# Mutations in a nanobody directed at an acidic helical site

A tryptophan lying among acidic side chains and histidines marks the site examined here, a largely helical surface of a bacterial mycothiol-dependent maleylpyruvate isomerase metal-binding domain-containing protein. The binder was a 124-residue nanobody, numbered sequentially along its chain. All structures were computed, and every outcome reflects a prediction rather than a measured affinity.

Target sequence: MTDKRTLTERERDAWAEVRRLVDALPPERLEEPTVTAEGWTVKDVLWHIAHWWTDLARMLDEMREGTFVEPPDDEEATDAENARVLEESRSMSLADVEQGVDVARARMLAAWDALPEVDETAERWFLWETIEHYEEHLADLRRFAERGA

Starting design: QVQLVESGGSLVQPGGSLRLSCAASGRVLEDFNVGWFRQAPGKEREFVAAIRRRGGKINYADSAKGRFTLSRDNTKNTVYLQMNSLKPDDTAVYYCAAYYNVRHRGRGSAAAYWGQGTQVTVSS

A model of the two together, with the target as the first chain:
């Protein structure tokens, strides 16, 4: 079991890599629908990550309060939720998405910091929704960034 | 990092069977949820079947239930999709994906390690 400080530092470094790639792009590229084969934009990827940070924050709060129940493993319901979140980012301005990303990140980190002990469940969900989540998007983000360079 | 290679796609007649394979290198597939997805021309990629990491629980899309069987062979680091009673509507490129959390993949999500795909064509 990795201690909380080490996980926090790893998450910071992993997110910084996402920010580095995104921040190096001209703003007009952030809404090009060619990051993924499904036609996602960088804006969509950022909002998608922020959505699951907000849910992680809720789960971490529930773990601290002793009320956490594992969410159901429902592939079709999850696909529908991700499709709904994609529609949200398409209707938002880039500025509103960036602000919402900042708010969601602050909430997620506050919930993480408030957790007094990190057990296996908290570590698993933190890794899943942060470091591992970014890792899964980074291949597409890097290819996209390289095409415009 | 994990590299995935699909194989087994071919041309078959309606009612036929195929077995698709997804072999991995670099990382152990048992540590991932592993799923099959398909994309027909002009359509969005859709979920077919997945096996959860470590626990072995298997979920199928409604279109696959009763016809397709997903299995894992950890000694070969490979996941299989046995497809029976194939129909023209099953024609698609089939993709294998490895992911840590079901929330990161699927129709509205792009977060996964993907193979390059294998073509399945069902024609009369």
């Amino acid at each position: 079991m990795t201690d909380k400080r080490t996980l926090t530092e790893r998450e910071r470094d992993a997110w910084a890599e996402v920010r580095r790639l995104v921040d190096a792009l001209p703003p007009e590229r952030l809404e090009e629908p060619t990051v993924t084969a499904e036609g996602w934009t960088v804006k969509d990827v950022l909002w998608h990550i922020a959505h699951w940070w907000t849910d992680l924050a809720r789960m971490l709060d529930e773990m601290r309060e002793g009320t956490f129940v594992e969410p159901p493993d429902d592939e079709e319901a999850t696909d529908a939720e991700n499709a709904r979140v994609l529609e949200e980012s398409r209707s938002m301005s880039l500025a509103d998405v960036e602000q919402g990303v900042d708010v969601a990140r602050a909430r997620m980190l506050a919930a993480w910091d408030a957790l007094p002990e990190v057990d296996e469940t908290a570590e698993r969900w933190f890794l899943w929704e942060t470091i591992e989540h970014y890792e899964e998007h980074l291949a597409d983000l890097r290819r996209f960034a390289e095409r415009g360079a | 990092q994990v590299q995935l290679v699909e194989s087994g796609g071919s041309l078959v007649q309606p009612g036929g069977s195929l077995r698709l394979s997804c072999a991995a290198s670099g990382r152990v597939l048992e540590d991932f949820n592993v799923g099959w997805f398909r994309q027909a021309p002009g359509k969005e990629r859709e979920f077919v079947a997945a096996i959860r990491r470590r626990g072995g629980k298997i979920n199928y899309a409604d279109s696959a239930k009763g016809r397709f069987t997903l299995s894992r062979d950890n000694t070969k680091n490979t996941v299989y999709l046995q497809m029976n009673s194939l129909k023209p509507d099953d024609t698609a490129v089939y993709y294998c994906a490895a992911y840590y959390n079901v929330r990161h993949r699927g129709r509205g999500s792009a977060a996964a390690y993907w193979g390059q795909g294998t073509q399945v064509t069902v024609s009369s």

Each variant was made from the best design so far and compared with it.

## Y100D

Tyr100, in the binder's CDR3, packed against target Glu132 and Glu136, and its backbone hydrogen-bonded to Trp128 and Glu136. Introduced into the starting design, Y100D produced a large loss in predicted binding. The variant could not be placed reliably on the target. Aspartate probably both removed packing surface and brought negative charge close to the glutamates. The starting design was kept.

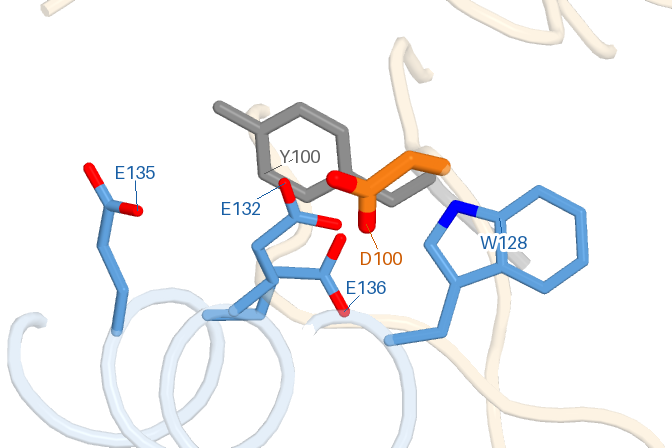
Y100D laid onto the earlier pose near target Trp128, Glu132, Glu135 and Glu136, with the old side chain gray, the new one orange and target residues blue. Throughout, dashed lines are the polar contacts of just the one model drawn; only those that persist from model to model count as bonds in the text.

## R52K and Y100R

Binder Arg52, in CDR2, formed a salt bridge with target Asp73, while Tyr100 lay against Glu132 and Glu136. The computed binding call for R52K with Y100R was a gain, and both were carried forward.

Lys52 bridged to Glu75 as well as Asp73. Arg100 packed on Glu136 without the earlier backbone hydrogen bonds, and binder Arg53 and Asn101 lost their packing on target Trp128. A better charge match with the acidic surface may have outweighed these losses, although neither mutation was tested alone.

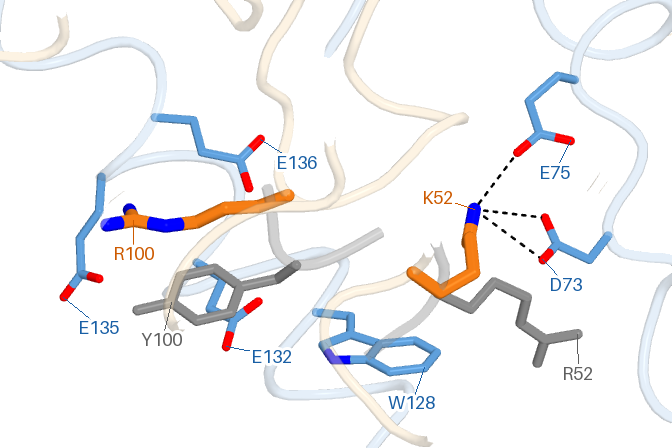
R52K and Y100R with target Asp73, Glu75, Trp128, Glu132, Glu135 and Glu136.

## V102Q

Val102, in CDR3, packed against target Glu75 and Thr78. The takeaway for V102Q was that predicted binding improved greatly, and it joined the best design so far.

Gln102 preserved that packing and added a hydrogen bond to target Asp73. Further hydrogen bonds appeared between binder Asn59 and the Asp73 backbone, and from the backbones of binder His104 and Gly108 to target His137 and Glu38, respectively. The longer, polar side chain seemed to reach a partner unavailable to valine, perhaps settling the whole loop.

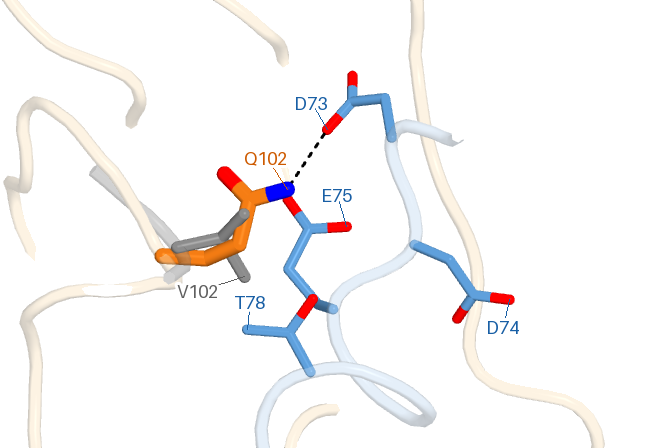
V102Q with target Asp73, Asp74, Glu75 and Thr78.

## N59G and A111R

Asn59, in CDR2, hydrogen-bonded to target Asp73 and Glu75, and Ala111, in CDR3, packed on Glu136. The predicted affinity of the N59G/A111R variant came out far behind that of the best design so far.

No dependable pose emerged, and the pair was dropped. Glycine could not supply the amide's hydrogen bonds, and arginine may have been too bulky despite its complementary charge, but the effects could not be separated.

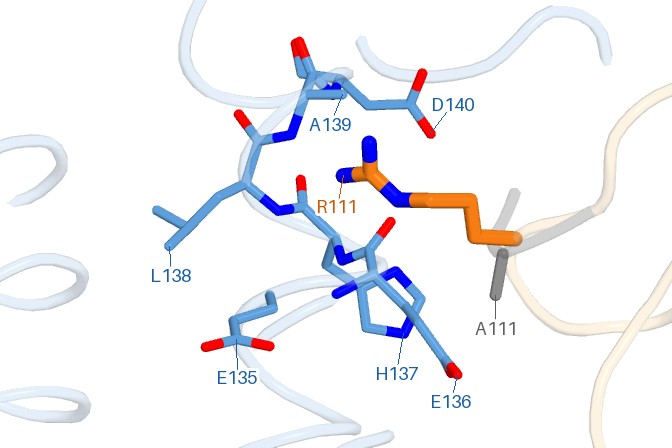
A111R laid onto the earlier pose beside target Glu135 through Asp140.

## G108P

The backbone of CDR3 Gly108 hydrogen-bonded to target Glu38. With G108P, the complex was predicted to form far less readily. Its arrangement was uncertain, and glycine was retained. Proline lacks a backbone NH and restricts the chain's conformation, either of which could have disrupted this part of the loop.

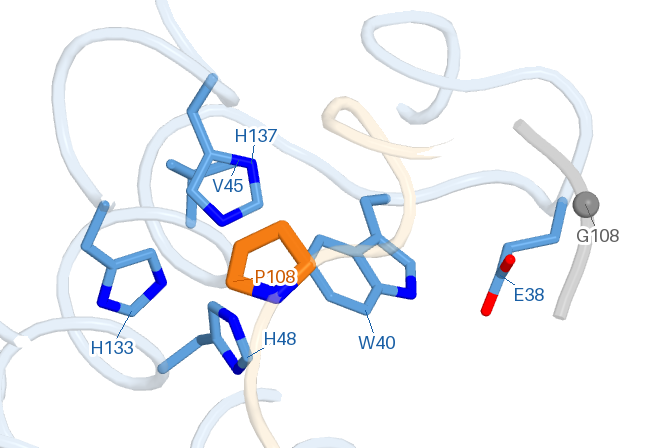
G108P laid onto the earlier pose with target Glu38, Trp40, Val45, His48, His133 and His137.

## R103T and R105K

CDR3 Arg103 packed against target Trp52, Thr78 and Trp125, formed salt bridges with Asp55 and Glu129, and hydrogen-bonded through its backbone to Trp52 and Asn82. Binder Arg105 paired with Asp79 and made a backbone hydrogen bond to Asn82. R103T with R105K gave what was likely a much poorer binder, according to the prediction.

The variant had no convincing pose and was discarded. Lysine conserved the charge at 105, whereas threonine lost both charge and reach at 103, making R103T the more plausible, though unproven, cause.

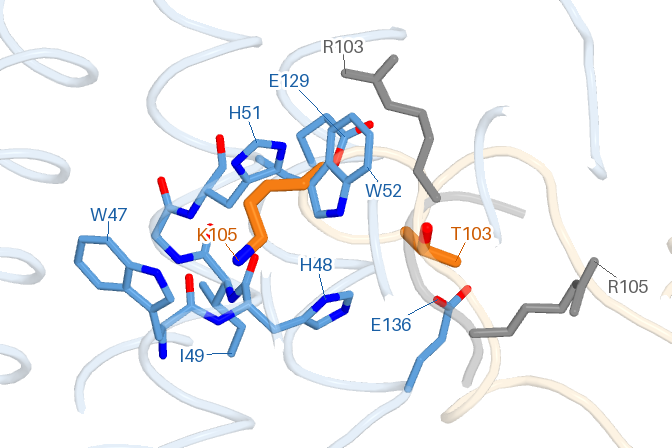
R103T and R105K laid onto the earlier pose with target Trp47 through Trp52, Glu129 and Glu136.

## A111G

The methyl group of binder Ala111 rested near target Glu136. Introduced into the best design so far, A111G produced essentially no net change in predicted binding and was not adopted.

Gly111 only grazed Glu136 and His137. Around target Glu75, binder Tyr99 gained packing and Arg105 a salt bridge, while Asn59 lost its hydrogen bond. The methyl group apparently contributed little, or these adjustments offset its removal.

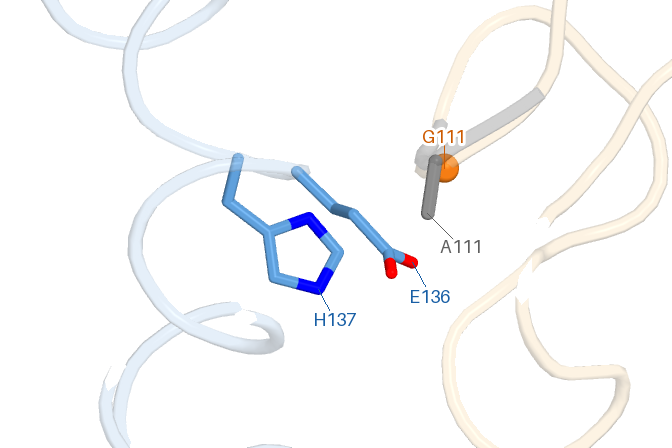
A111G with target Glu136 and His137.

## R100N and H104R

In the best design so far, Arg100 formed a salt bridge with target Glu132. Binder His104 packed on Glu129 and His133, hydrogen-bonded to Glu129, Glu136 and the Trp128 backbone, and used its own backbone to bond with His48 and His137. The computed binding call for R100N with H104R was a large loss.

No pose could be trusted, and neither mutation was kept. Asparagine removed a favorable charge, and arginine may not have fitted where the compact imidazole ring had sat. Either could have been responsible.

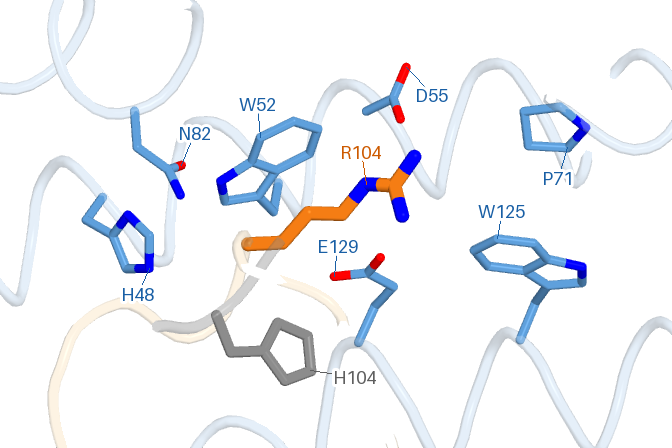
H104R with target His48, Trp52, Asp55, Pro71, Asn82, Trp125 and Glu129.

## Y99L

CDR3 Tyr99 hydrogen-bonded to target Glu75. For Y99L, the takeaway was that predicted binding deteriorated sharply, so tyrosine stayed.

Leu99 made no persistent target contact, and the nanobody shifted. Binder Asp31 gained a salt bridge with target Arg124, and Asn33 a hydrogen bond to Asp73. Meanwhile, binder Phe47 lost its packing on Glu75, Arg54 its packing on Trp128, and Asn59 its bond to the Asp73 backbone. The tyrosine may therefore have helped to fix the binder's orientation.

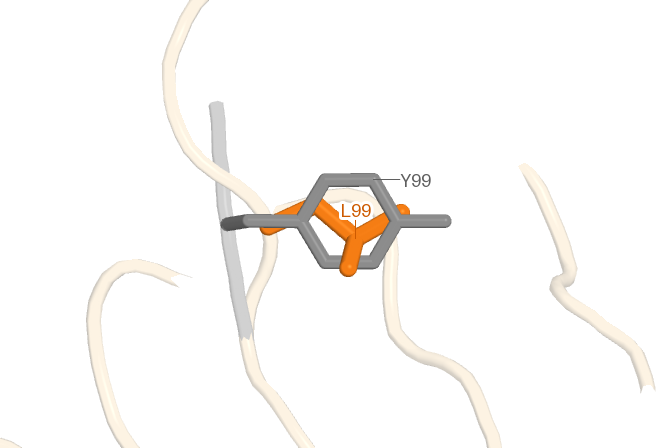
Y99L with the old binder laid onto the new pose, where no target residue is close enough to be drawn.

## R103Y and H104L

Binder Arg103 reached target Asp55 and Glu129 alongside Trp52 and Trp125, while His104 hydrogen-bonded to Glu129 and Glu136. The expected affinity of the R103Y/H104L variant fell far behind that of the best design so far.

The complex was poorly defined, and the variant was set aside. Both replacements offered packing surface, but together they removed the charge and side-chain bonding that presumably satisfied these carboxylates.

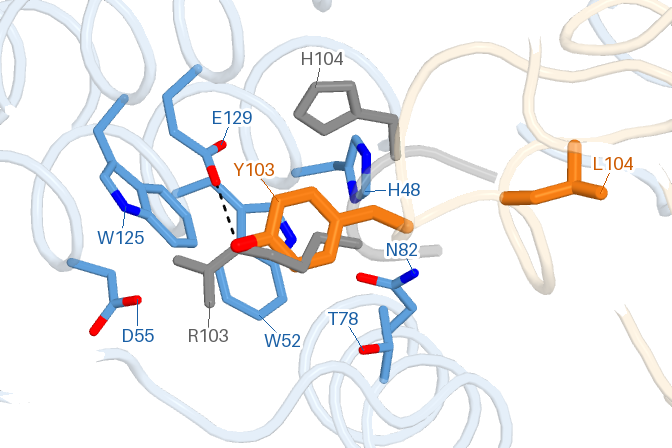
R103Y and H104L with target His48, Trp52, Asp55, Thr78, Asn82, Trp125 and Glu129.

## N59Y and G106F

Binder Asn59 bonded to target Asp73 and Glu75, whereas CDR3 Gly106 made only glancing contact with Glu38 and Trp40. With N59Y and G106F, the complex was expected to form much less readily.

No reliable placement was found, and the pair was rejected. Aromatic rings could have crowded either position, and replacing glycine could have strained the loop. As before, the contribution of position 59 was not isolated.

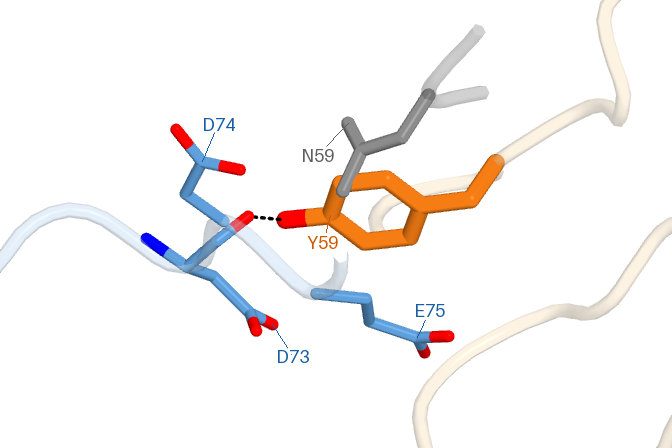
N59Y with target Asp73, Asp74 and Glu75.

## A110G and A111G

CDR3 Ala110 packed against target Thr36 and Trp40, and Ala111 against Glu136. A110G with A111G was predicted to be a poorer binder than the best design so far and was not retained.

Gly110 merely brushed Thr36, Glu38 and Asp140, and Gly111 did the same at Glu136 and Asp140. Because A111G alone had been neutral, the loss probably reflected the missing Ala110 packing or the flexibility of adjacent glycines.

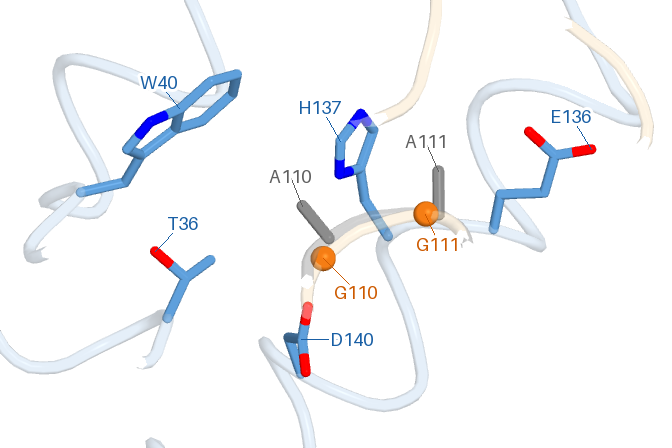
A110G and A111G with target Thr36, Trp40, Glu136, His137 and Asp140.

## S109D

CDR3 Ser109 hydrogen-bonded to the backbone of target Ala37. Introduced into the best design so far, S109D left predicted binding about the same, and serine was kept.

Asp109 packed on Thr36 and Ala37 and hydrogen-bonded with Ala37 and Glu38, but also approached the negative charge of Glu38. Binder Tyr99 and Arg105 gained contacts with target Glu75, while Asn59 lost its bond there and Ala61 its packing on Glu76. Added contacts and repulsion may have roughly cancelled.

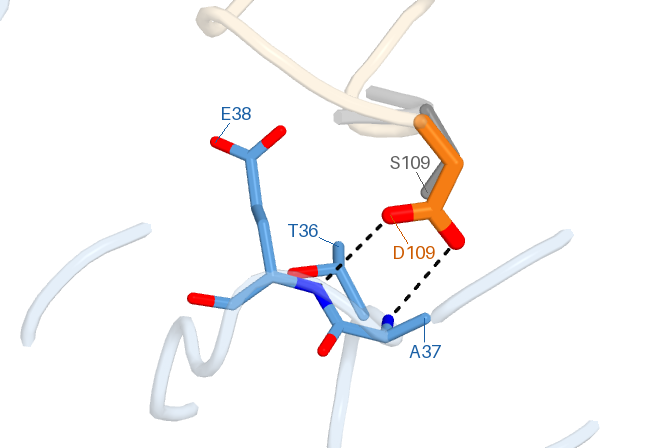
S109D with target Thr36, Ala37 and Glu38.

## R103K and A110S

Binder Arg103 combined salt bridges to target Asp55 and Glu129 with packing on Trp52, Thr78 and Trp125, while Ala110 lay against Thr36 and Trp40. The computed binding call for R103K with A110S was a large loss, and neither was carried forward.

Lys103 preserved the salt bridges but lost the Trp125 packing and the backbone bond to Trp52. Ser110 left Thr36 and Trp40 and only skimmed Asp140. Binder Arg54, Asn59 and Ser109 also lost contacts. Conserving charge was thus insufficient in this pair, possibly because arginine's flat guanidinium group, alanine's nonpolar contact, or both mattered.

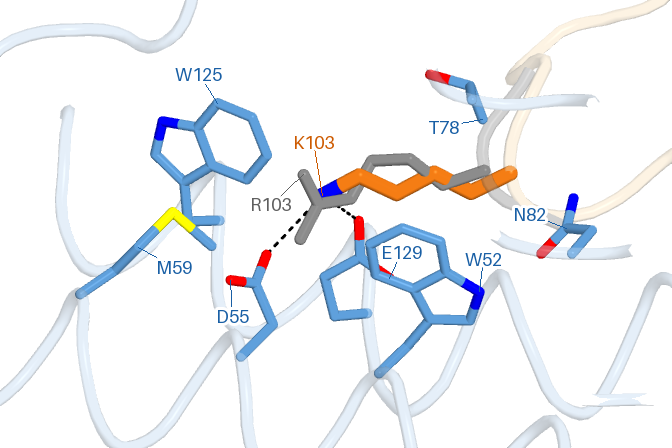
R103K with target Trp52, Asp55, Met59, Thr78, Asn82, Trp125 and Glu129.

## Y99H

Binder Tyr99 supplied a hydrogen bond to target Glu75. The takeaway for Y99H was a steep decline in predicted binding. No clear pose was obtained, and the mutation was dropped. Histidine is aromatic and can donate a hydrogen bond, so this result, together with Y99L, suggested that the size and reach of tyrosine mattered.

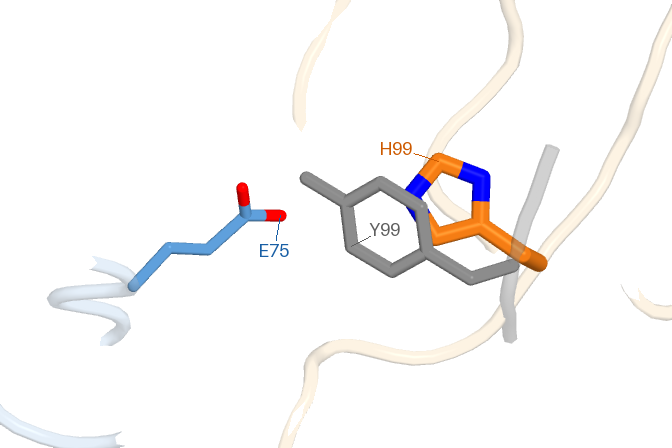
Y99H with target Glu75.

## R103N

Binder Arg103 lay against target Trp52 and Trp125, paired with Asp55 and Glu129. The predicted affinity of the R103N variant came out far behind that of the best design so far.

The binder could not be positioned with any certainty, and arginine was retained. This mutation isolated position 103 and indicated that a short, neutral amide could not replace its long, charged side chain.

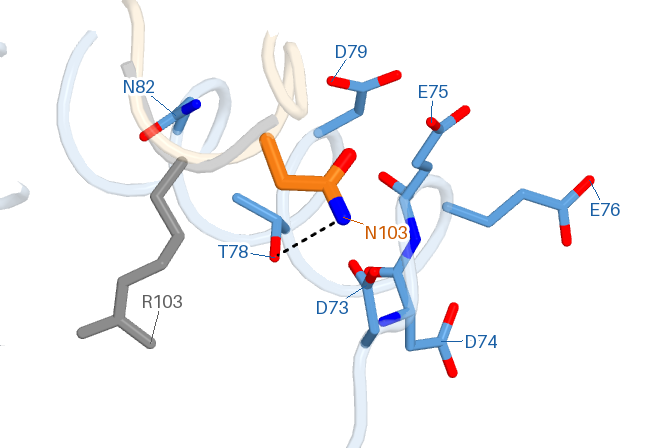
R103N with target Asp73 through Glu76, Thr78, Asp79 and Asn82.

## The resulting design

The best design overall carried R52K, Y100R and V102Q. It was predicted to bind far better than the start, with a confidently modelled interface.

Final sequence: QVQLVESGGSLVQPGGSLRLSCAASGRVLEDFNVGWFRQAPGKEREFVAAIKRRGGKINYADSAKGRFTLSRDNTKNTVYLQMNSLKPDDTAVYYCAAYRNQRHRGRGSAAAYWGQGTQVTVSS

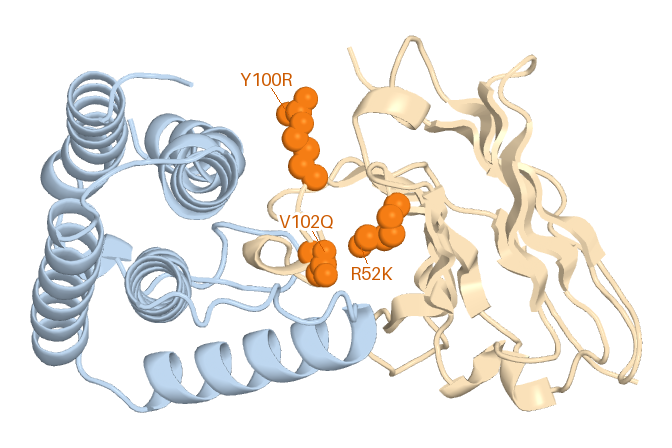
The final complex, with the target pale blue, the binder pale orange and side chains differing from the start as orange spheres.

## What the predictions favored for this target

The predictions favored a CDR3 that met the target's carboxylates with well-fitted cations and hydrogen-bond donors. At its center, Arg103 linked target Asp55 and Glu129 while packing on Trp52 and Trp125. Binder His104 bonded to Glu129 and Glu136, and Arg105 paired with Asp79, although these positions were changed only in combinations.

Around target Asp73 and Glu75, the preferred binder residues were glutamine at 102 and tyrosine at 99, accompanied by Lys52 and Asn59. Near target Glu132, binder position 100 accepted arginine, introduced together with Lys52. Small residues suited the end of CDR3, with glycine at 108 and probably alanine at 110, while 109 tolerated aspartate and 111 glycine.

The predictions argued against aspartate at 100, proline at 108, shorter substitutes for Tyr99 and replacement of Arg103. Positive charge alone was no guarantee, since variants containing H104R, A111R or R103K all fared poorly in the computed complexes.